# Reshaping a minibinder against a Pseudomonas chemotaxis protein

The starting design is a helical minibinder of 84 residues that lies against the helices of its target, a chemotaxis protein from Pseudomonas.

Target sequence: MKVSLSVAGLARSNESEKNSDIGESDLSATIRQLLKLIRELKAQLAEKMAELQALMAQQGLDAETRQMRAQALQTEVGSLSGALSSANAQLVKVIREEGLSAEQSASIASLM

Starting binder: NEAEDLLFLDPEEFQAFQKIISALIIRYVLQRPDSTDDLRRAAERAVRGVASAAGIDDDPKIRRLENYVRRIFERYERVIRSLD

Predicted complex (target, then binder):
Amino acid sequence: MKVSLSVAGLARSNESEKNSDIGESDLSATIRQLLKLIRELKAQLAEKMAELQALMAQQGLDAETRQMRAQALQTEVGSLSGALSSANAQLVKVIREEGLSAEQSASIASLM
Amino acid sequence: NEAEDLLFLDPEEFQAFQKIISALIIRYVLQRPDSTDDLRRAAERAVRGVASAAGIDDDPKIRRLENYVRRIFERYERVIRSLD
């Protein structure tokens, strides 16, 4: 499965302070990139859920408009959740292929 | 749908929930569980942990979280099998 970031998602993921712990790790570049992608997907997923929650709390919006906007947001949430599942599965595959130590595996779990 | 099962969570609770689920997926696969039932039971324990941390005590809400986690793990399993 191919995973890619949007331009807006790349801008959010460029904050080196958020991912400095990943960059300082002794994990391979492939694993570090997957961890950054997973964090970005989690952030985008949380953002879309917050938008959906705010939409459901919004007053003065007609029911038809609310339903149409909610359906769009729910579709985005589903897509992001699927991408996150794929990225998690790819990370596990790479961990197995690299034969990581127990210490490296614990580092990965803590960095997620 | 998946999003409806989580609408009662605030953003901080949702973020904590996703972090726990991701960590559980990694730990379970690294330990090489023998069955889907083991993974499902671990997911149910994660739901109870998130609910406890968030002060969620409502059986219908807990069931909605369980449904979400079950669907995520089913999707995860399908992706893993497709990568073989």
């Amino acid at each position: 499965m191919k995973v890619s970031l949007s331009v807006a998602g790349l801008a959010r993921s460029n904050e080196s302070e958020k991912n400095s712990d990943i960059g300082e790790s002794d994990l391979s570049a492939t694993i570090r990139q997957l961890l950054k992608l997973i964090r970005e997907l989690k952030a985008q997923l949380a953002e879309k859920m917050a938008e959906l929650q705010a939409l459901m709390a919004q007053q003065g919006l007609d029911a038809e408009t609310r339903q149409m906007r909610a359906q769009a947001l729910q579709t985005e949430v589903g897509s992001l959740s699927g991408a996150l599942s794929s990225a998690n599965a790819q990370l596990v595959k790479v961990i197995r292929e690299e034969g990581l130590s127990a210490e490296q595996s614990a580092s990965i779990a803590s960095l997620m | 749908n998946e999003a409806e099962d989580l609408l009662f969570l605030d953003p901080e609770e949702f973020q904590a929930f996703q972090k726990i689920i991701s960590a559980l997926i990694i730990r379970y696969v690294l330990q090489r569980p023998d069955s889907t039932d083991d993974l499902r039971r671990a997911a149910e324990r994660a739901v109870r942990g998130v609910a406890s941390a968030a002060g969620i005590d409502d059986d219908p809400k807990i069931r909605r979280l369980e449904n979400y986690v079950r669907r995520i793990f089913e999707r995860y399993e399908r992706v893993i099998r497709s990568l073989d």

The binder's A3, L7 and F14 cover a patch that includes target L45, M49, L52 and V77. Binder I26, V29 and L30 meet target M112, V92 and I95, while helix 4 runs along the target from S81 to K93.

All structures and binding effects described here come from computation, not experiment. Each variant is compared with the template, meaning the best design so far, and every replacement is in the binder.

## L9D, F14W and Y68Q

Is the L9D, F14W and Y68Q variant a gain, a loss or neutral for binding? A large predicted loss.

In the template, F14 rests on target L45, A46 and M49, L9 makes a backbone hydrogen bond with target Q53, and Y68 grazes the surface. The variant cannot be placed reliably. Tryptophan may crowd the nonpolar patch, but its effect is not isolated.

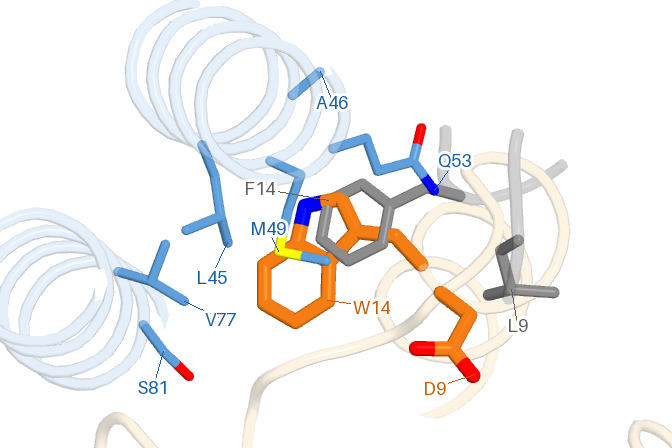
F14W and L9D near target L45, A46, M49 and Q53, with old side chains gray, new ones orange and target residues blue. These views use one predicted model apiece and draw its polar contacts as dashes; a bond that most other predictions lack is treated as absent in the text.

## E2D and V29A

Would E2D and V29A be worth keeping? Yes, predicted binding improves greatly.

E2 only brushes the target, whereas the shorter D2 hydrogen-bonds to target S81. In helix 2, A29 retains valine's contact with target V92 and backbone bond to R96, and adds target I95. A smaller side chain may let the helix settle closer, though either replacement could drive the gain. This variant becomes the template.

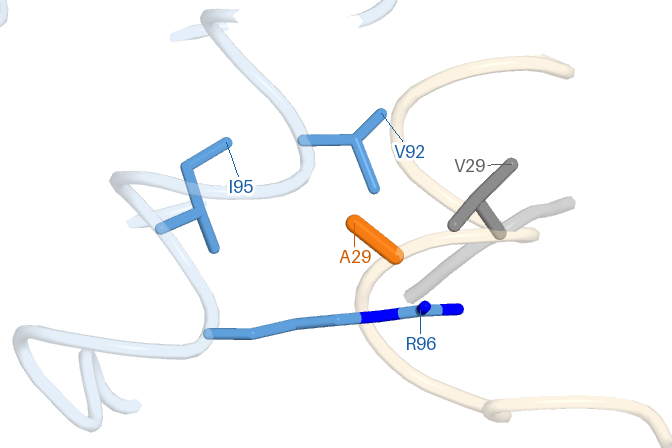
V29A beside target V92, I95 and R96.

## Y28Q and Y68R

How does the variant with Y28Q and Y68R bind compared with the template? Far more weakly, by prediction.

Template Y28 lies against target V92 and makes a backbone bond to R96, while binder Y68 hydrogen-bonds to target S81. No dependable arrangement emerges for the variant. Flexible polar side chains may be poor substitutes for these rings.

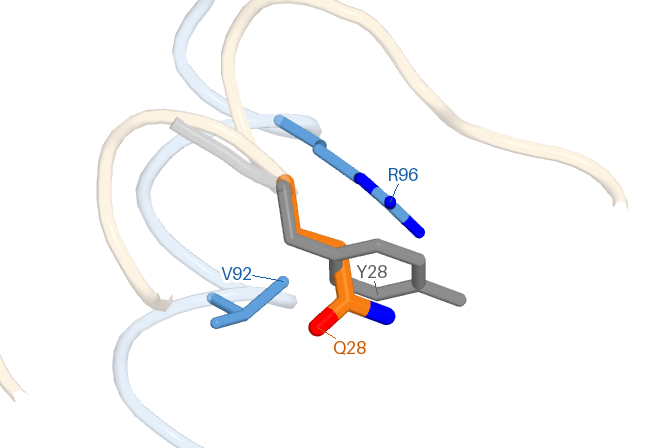
Y28Q beside target V92 and R96.

## R32Y and I80Q

Do R32Y and I80Q leave binding better or worse? Much worse, as modelled.

Tyrosine removes a positive charge near target R96, which might seem helpful, but glutamine puts a polar amide where I80 meets target A89. Losing that nonpolar contact is a possible cause, although the variant's placement is too uncertain to tell.

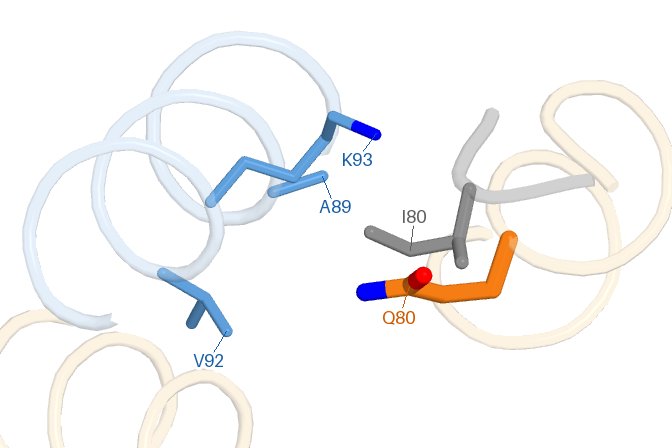
I80Q near target A89, V92 and K93, with the variant laid onto the earlier design's pose.

## Y28F, R70S and D84N

How do Y28F, R70S and D84N change affinity? They are predicted to leave it about the same.

F28 keeps the backbone bond to target R96 but loses the packing against V92. Binder position 70 has no lasting contact either way, and N84 gives up only a faint touch on target K93. The Y28 hydroxyl seems dispensable here, and the template stays.

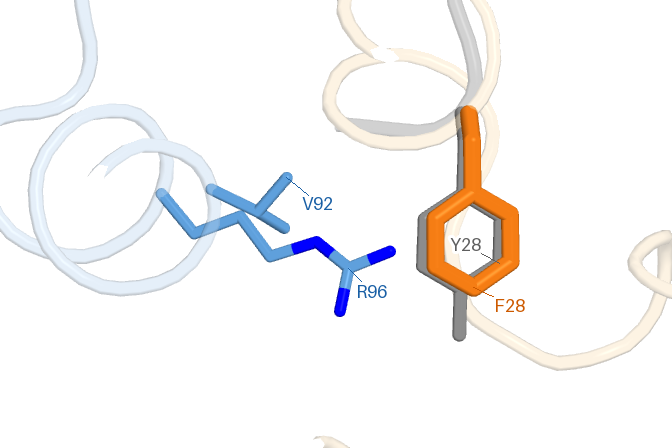
Y28F beside target V92 and R96.

## D2S and A29Q

Do D2S and A29Q amount to a gain, a loss or no change? A large loss in computed binding.

In the template, D2 bonds to target S81, and A29 nestles against target V92 and I95. The variant has no trustworthy bound structure. Glutamine may be too long and polar for alanine's spot, and serine may not reach as aspartate does.

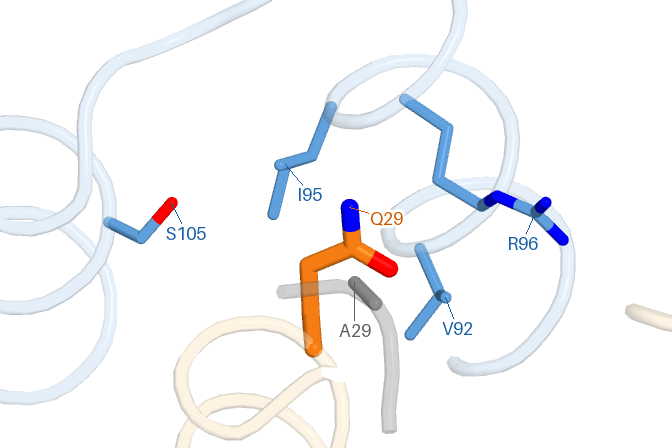
A29Q among target V92, I95, R96 and S105.

## N1S, A29V, R75L and D84Q

If N1S, A29V, R75L and D84Q were adopted, would they help? No, predicted binding declines sharply.

Leucine cannot reproduce arginine's side-chain bonding to target S81, and valine restores bulk beside target V92 and I95. The binder's end residues have only glancing contacts in the template. The variant finds no convincing placement, yet the starting design accommodates V29, so valine alone seems an incomplete explanation.

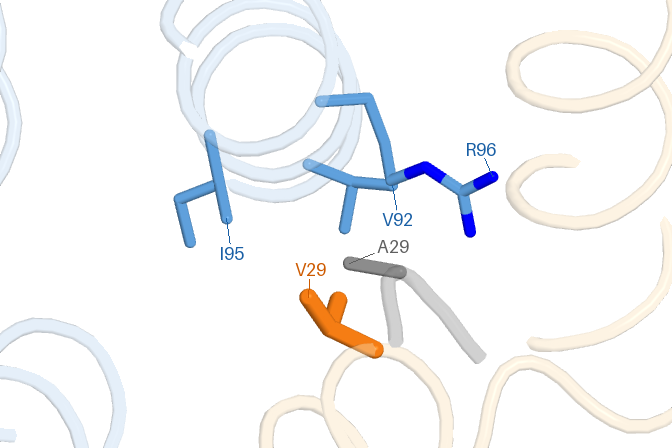
A29V beside target V92, I95 and R96.

## L7H and L9S

How does the L7H and L9S variant compare with the template? It is expected to bind much more weakly.

L7 covers target M49, L52 and Q53, whereas H7 holds no stable contact. The backbone bonds from binder positions 7 and 9 to target Q53 vanish, and helix 1 loses neighboring contacts. New packing on target A46 and A50 apparently cannot make up for this loosening.

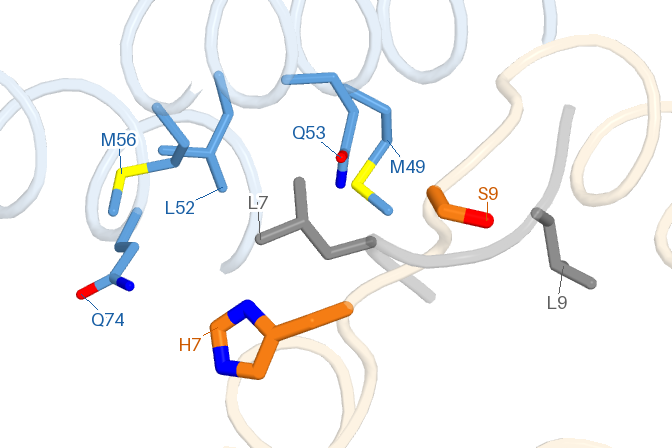
L7H and L9S near target M49, L52, Q53 and M56.

## L6F, S22E, R32A and D84E

Is binding better or worse with L6F, S22E, R32A and D84E? Worse, by prediction.

F6 extends leucine's contact with target M49 to L45 and V77, and E22 turns a hydrogen bond with target K42 into a salt bridge. However, A32 nearly lets go of target R96, E84 makes no lasting contact, and binder L7 loses its backbone bond to target Q53. Attractive new contacts do not guarantee a better interface.

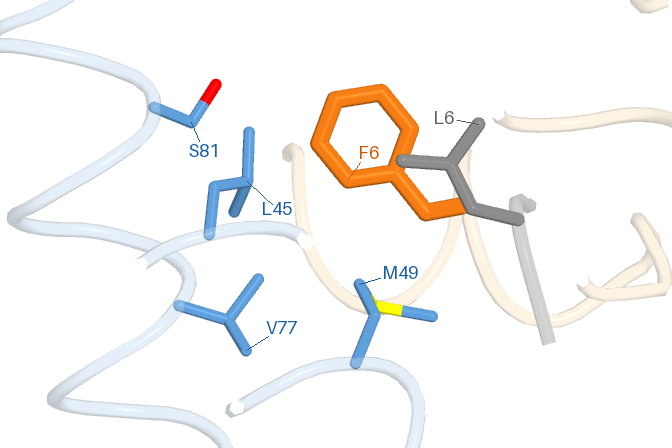
L6F among target L45, M49, V77 and S81.

## L6P, I25L, I72T and Y76F

What do L6P, I25L, I72T and Y76F do to affinity? They lower it in the model.

L25 and F76 preserve the earlier packing around target N88, and position 72 remains marginal. P6 meets target L52 instead of M49, while binder D2 and A3 lose their holds on target S81, Q74 and V77. Proline lacks the backbone hydrogen that helices use, so it may distort helix 1.

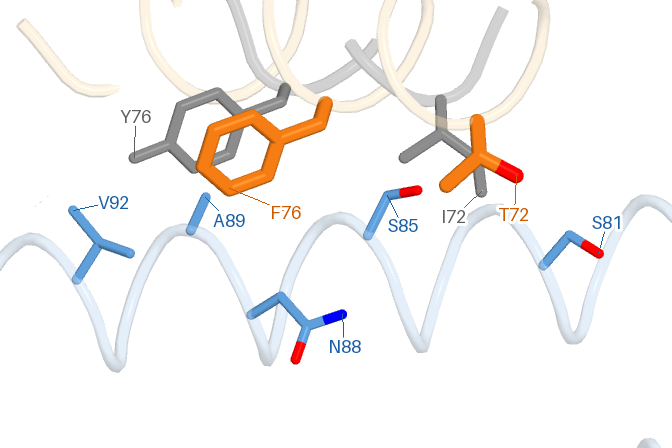
Y76F and I72T near target S85, N88, A89 and V92.

## L6R, I80V and D84Y

Is the L6R, I80V and D84Y variant a gain, a loss or neutral? A heavy loss in predicted binding.

Arginine brings charge to where L6 touches target M49, valine shortens the side chain on target A89, and tyrosine adds bulk near target K93. Any of these could hurt, and without a reliable complex the cause stays open.

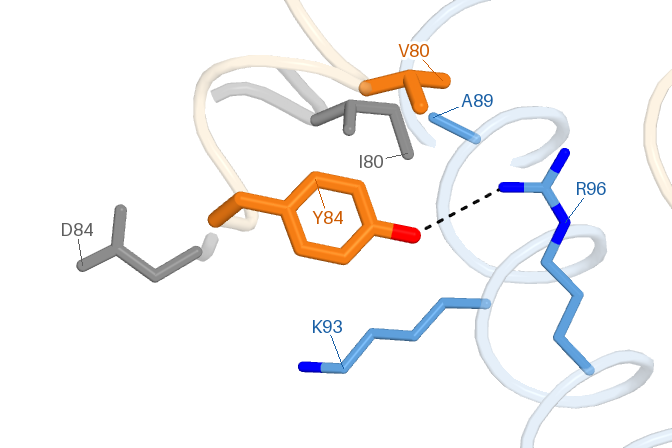
I80V and D84Y near target A89, K93 and R96.

## A3I and L30S

Are A3I and L30S worth adopting? No, modelled binding declines.

I3 meets target M49 and V77 instead of Q74 and V77, and binder D2, L6 and L7 all lose contacts, suggesting that the extra bulk displaces helix 1. S30 trades leucine's packing on target A102 and S105 for a hydrogen bond to S105.

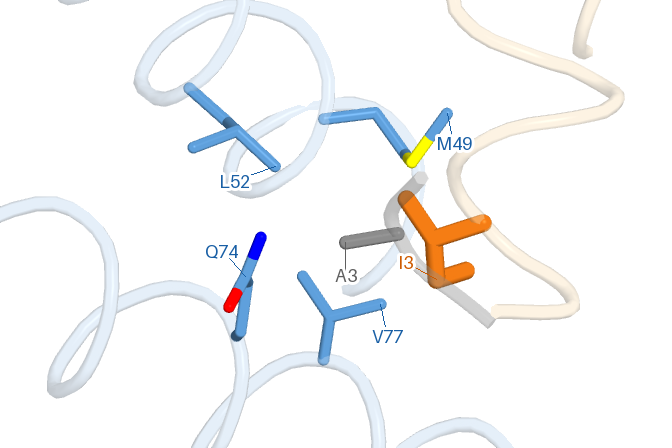
A3I among target M49, L52, Q74 and V77.

## K19L and R75T

How tightly does the K19L and R75T variant bind relative to the template? Far less tightly, as computed.

T75 rests on target S85 in place of arginine's bond to S81, and L19 loses a slight touch on target M112. Binder I25 gains target V92, but A29 loses its backbone bond to target R96. The lost bonds may matter, though they hardly explain so large a drop.

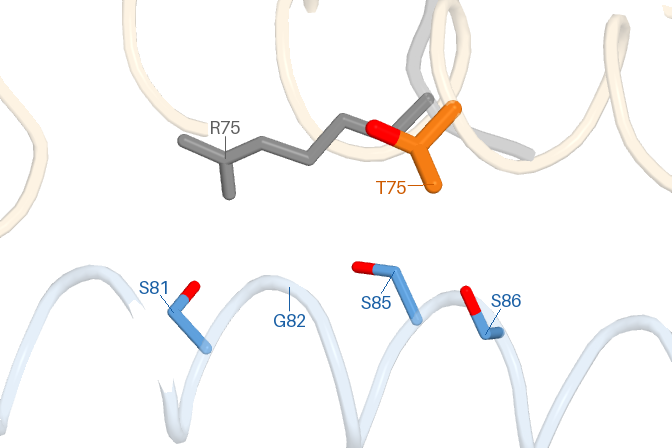
R75T near target S81, G82, S85 and S86.

## A3V, L30A and Y76A

Compared with the template, is the A3V, L30A and Y76A variant a stronger or a weaker binder? Weaker, according to the prediction.

A76 gives up the ring's packing on target N88, A89 and V92, and A30 keeps only a trace of leucine's contact with target S105. V3, like I3, shifts from target Q74 toward M49. Reduced nonpolar coverage is a plausible cause.

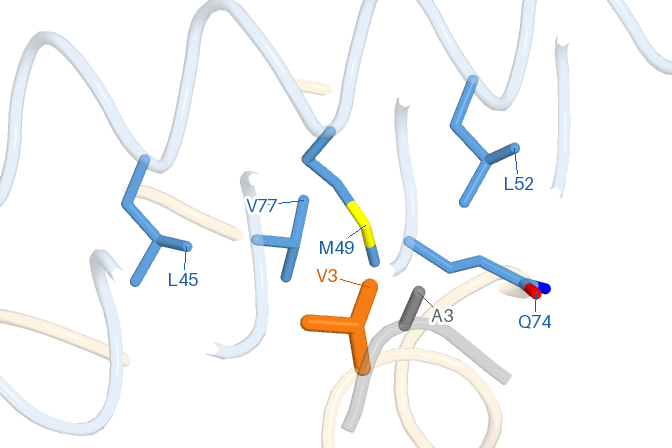
A3V near target M49, L52, Q74 and V77.

## I26V, R32G, G49E and R75I

How do I26V, R32G, G49E and R75I change affinity? They are predicted to raise it.

G32 removes the like charge beside target R96 and forms a backbone bond with it. I75 exchanges the bond to target S81 for packing on S85, which also gains backbone bonds with binder I72 and Y76. V26 keeps target A109 but leaves S105 and M112, E49 makes no stable contact, and binder N1 now bonds to target Q74.

Less repulsion and a better seated helix 4 may both contribute. This variant becomes the template.

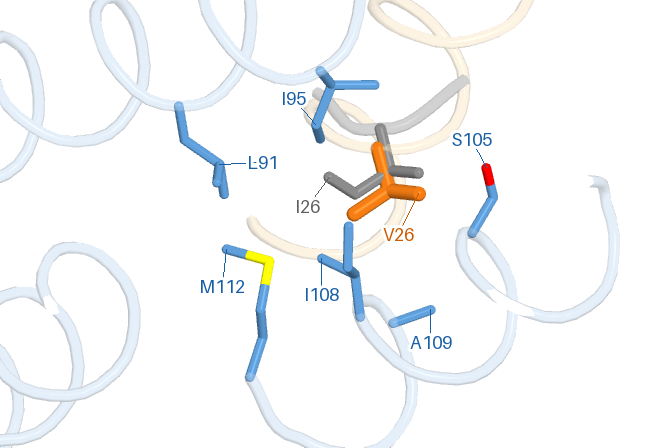
I26V near target S105, I108, A109 and M112.

## N1S, Y28F and I75L

Do N1S, Y28F and I75L count as a gain, a loss or neutral? A large loss in expected binding.

S1 drops the bond to target Q74, and F28 the backbone bond to target R96. L75 still lies on target S85, but binder Y68 and I72 lose their bonds as I80 and L83 reach target R96, suggesting that helix 4 shifts. Y28F is tolerated in an earlier variant, which tentatively points to the other replacements.

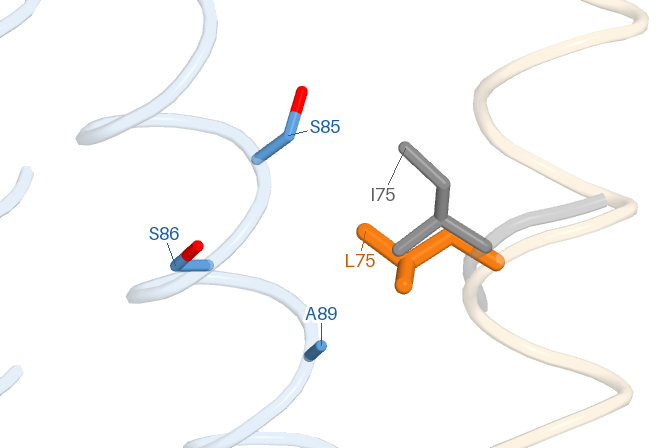
I75L near target S85, S86 and A89, with the old binder laid onto the new pose.

## S22Q, I72T and D84E

Would S22Q, I72T and D84E be worth keeping? No, computed binding falls steeply.

Q22 stays against target M112 but lacks serine's bond to K42. Binder positions 72 and 76 lose their backbone bonds with target S85, and E84 loses a faint touch on target K93. Threonine favors helices less than isoleucine does and might unsettle this stretch, though its share is unknown.

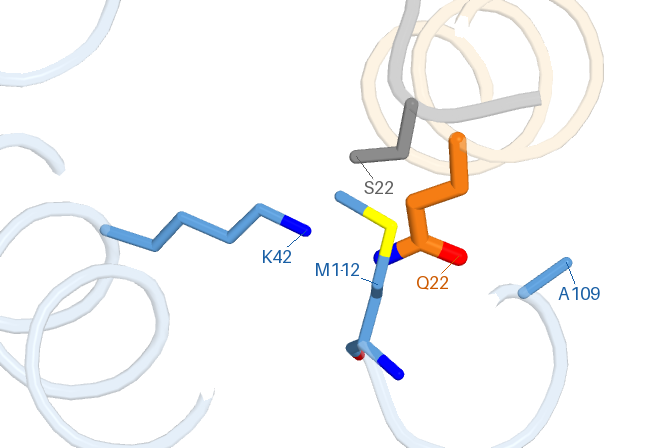
S22Q near target K42, A109 and M112.

## P33Q and V79N

How does the P33Q and V79N variant bind next to the template? More weakly, in the model.

N79 keeps target A89 and replaces valine's packing on S86 with a hydrogen bond. Q33 loses proline's contact with target R96 and may loosen the loop. The new bond apparently does not repay these losses.

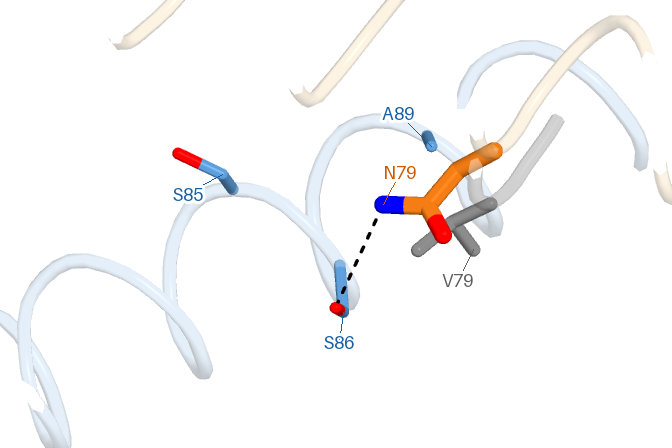
V79N beside target S85, S86 and A89.

## P11V, V79T and I80L

Do P11V, V79T and I80L leave binding better or worse? Better, by prediction.

Threonine resembles valine in shape but carries a hydroxyl, and T79 both retains the packing on target S86 and A89 and hydrogen-bonds to S86. L80 spans target A89 and V92, where the template's I80 meets only V92. V11 adds a light touch on target Q53. Helix 4 plausibly supplies the gain, though no replacement is tested alone, and all are kept.

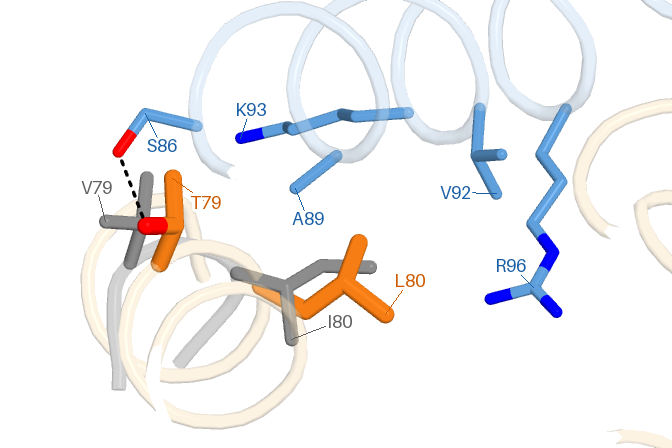
I80L and V79T near target S86, A89, V92 and K93.

## What the target wants from a binder

The best design carries E2D, P11V, I26V, V29A, R32G, G49E, R75I, V79T and I80L. It is predicted to bind far better than the starting design, with a confidently modelled interface.

Final binder: NDAEDLLFLDVEEFQAFQKIISALIVRYALQGPDSTDDLRRAAERAVREVASAAGIDDDPKIRRLENYVRRIFEIYERTLRSLD

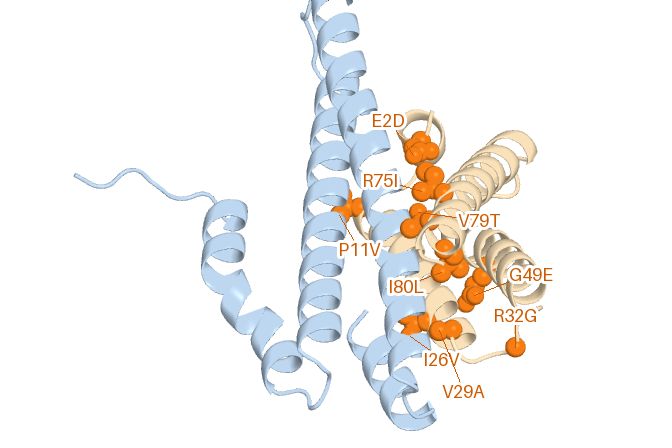
The final complex, with the target pale blue, the binder pale orange and side chains that differ from the start as orange spheres.

The predictions favor nonpolar binder residues L6, L7 and F14 over the patch around target M49, with a small alanine at binder position 3. Along helix 2 and its following loop, they favor V26 against target I108, A109 and M112, a compact A29 against target V92 and I95, leucine at 30 and glycine at 32. On helix 4, they favor I75, an aromatic ring at 76, T79 and L80, covering the target from S85 to V92.

Hydrogen bonds complete the favored interface: binder N1 with target Q74, binder D2 and Y68 with target S81, binder S22 with target K42, and backbone bonds involving target Q53, S85 and R96.

Because replacements come in groups, single-position preferences remain inferences. The predictions lean against extra bulk at binder positions 3, 22 and 29, proline or charge at 6, polar side chains at 7, 72 and 80, and trimming of 30 or 76. Shape seems to matter alongside chemistry, since even leucine at 75 and valine at 80 appear only in variants predicted to bind far more weakly.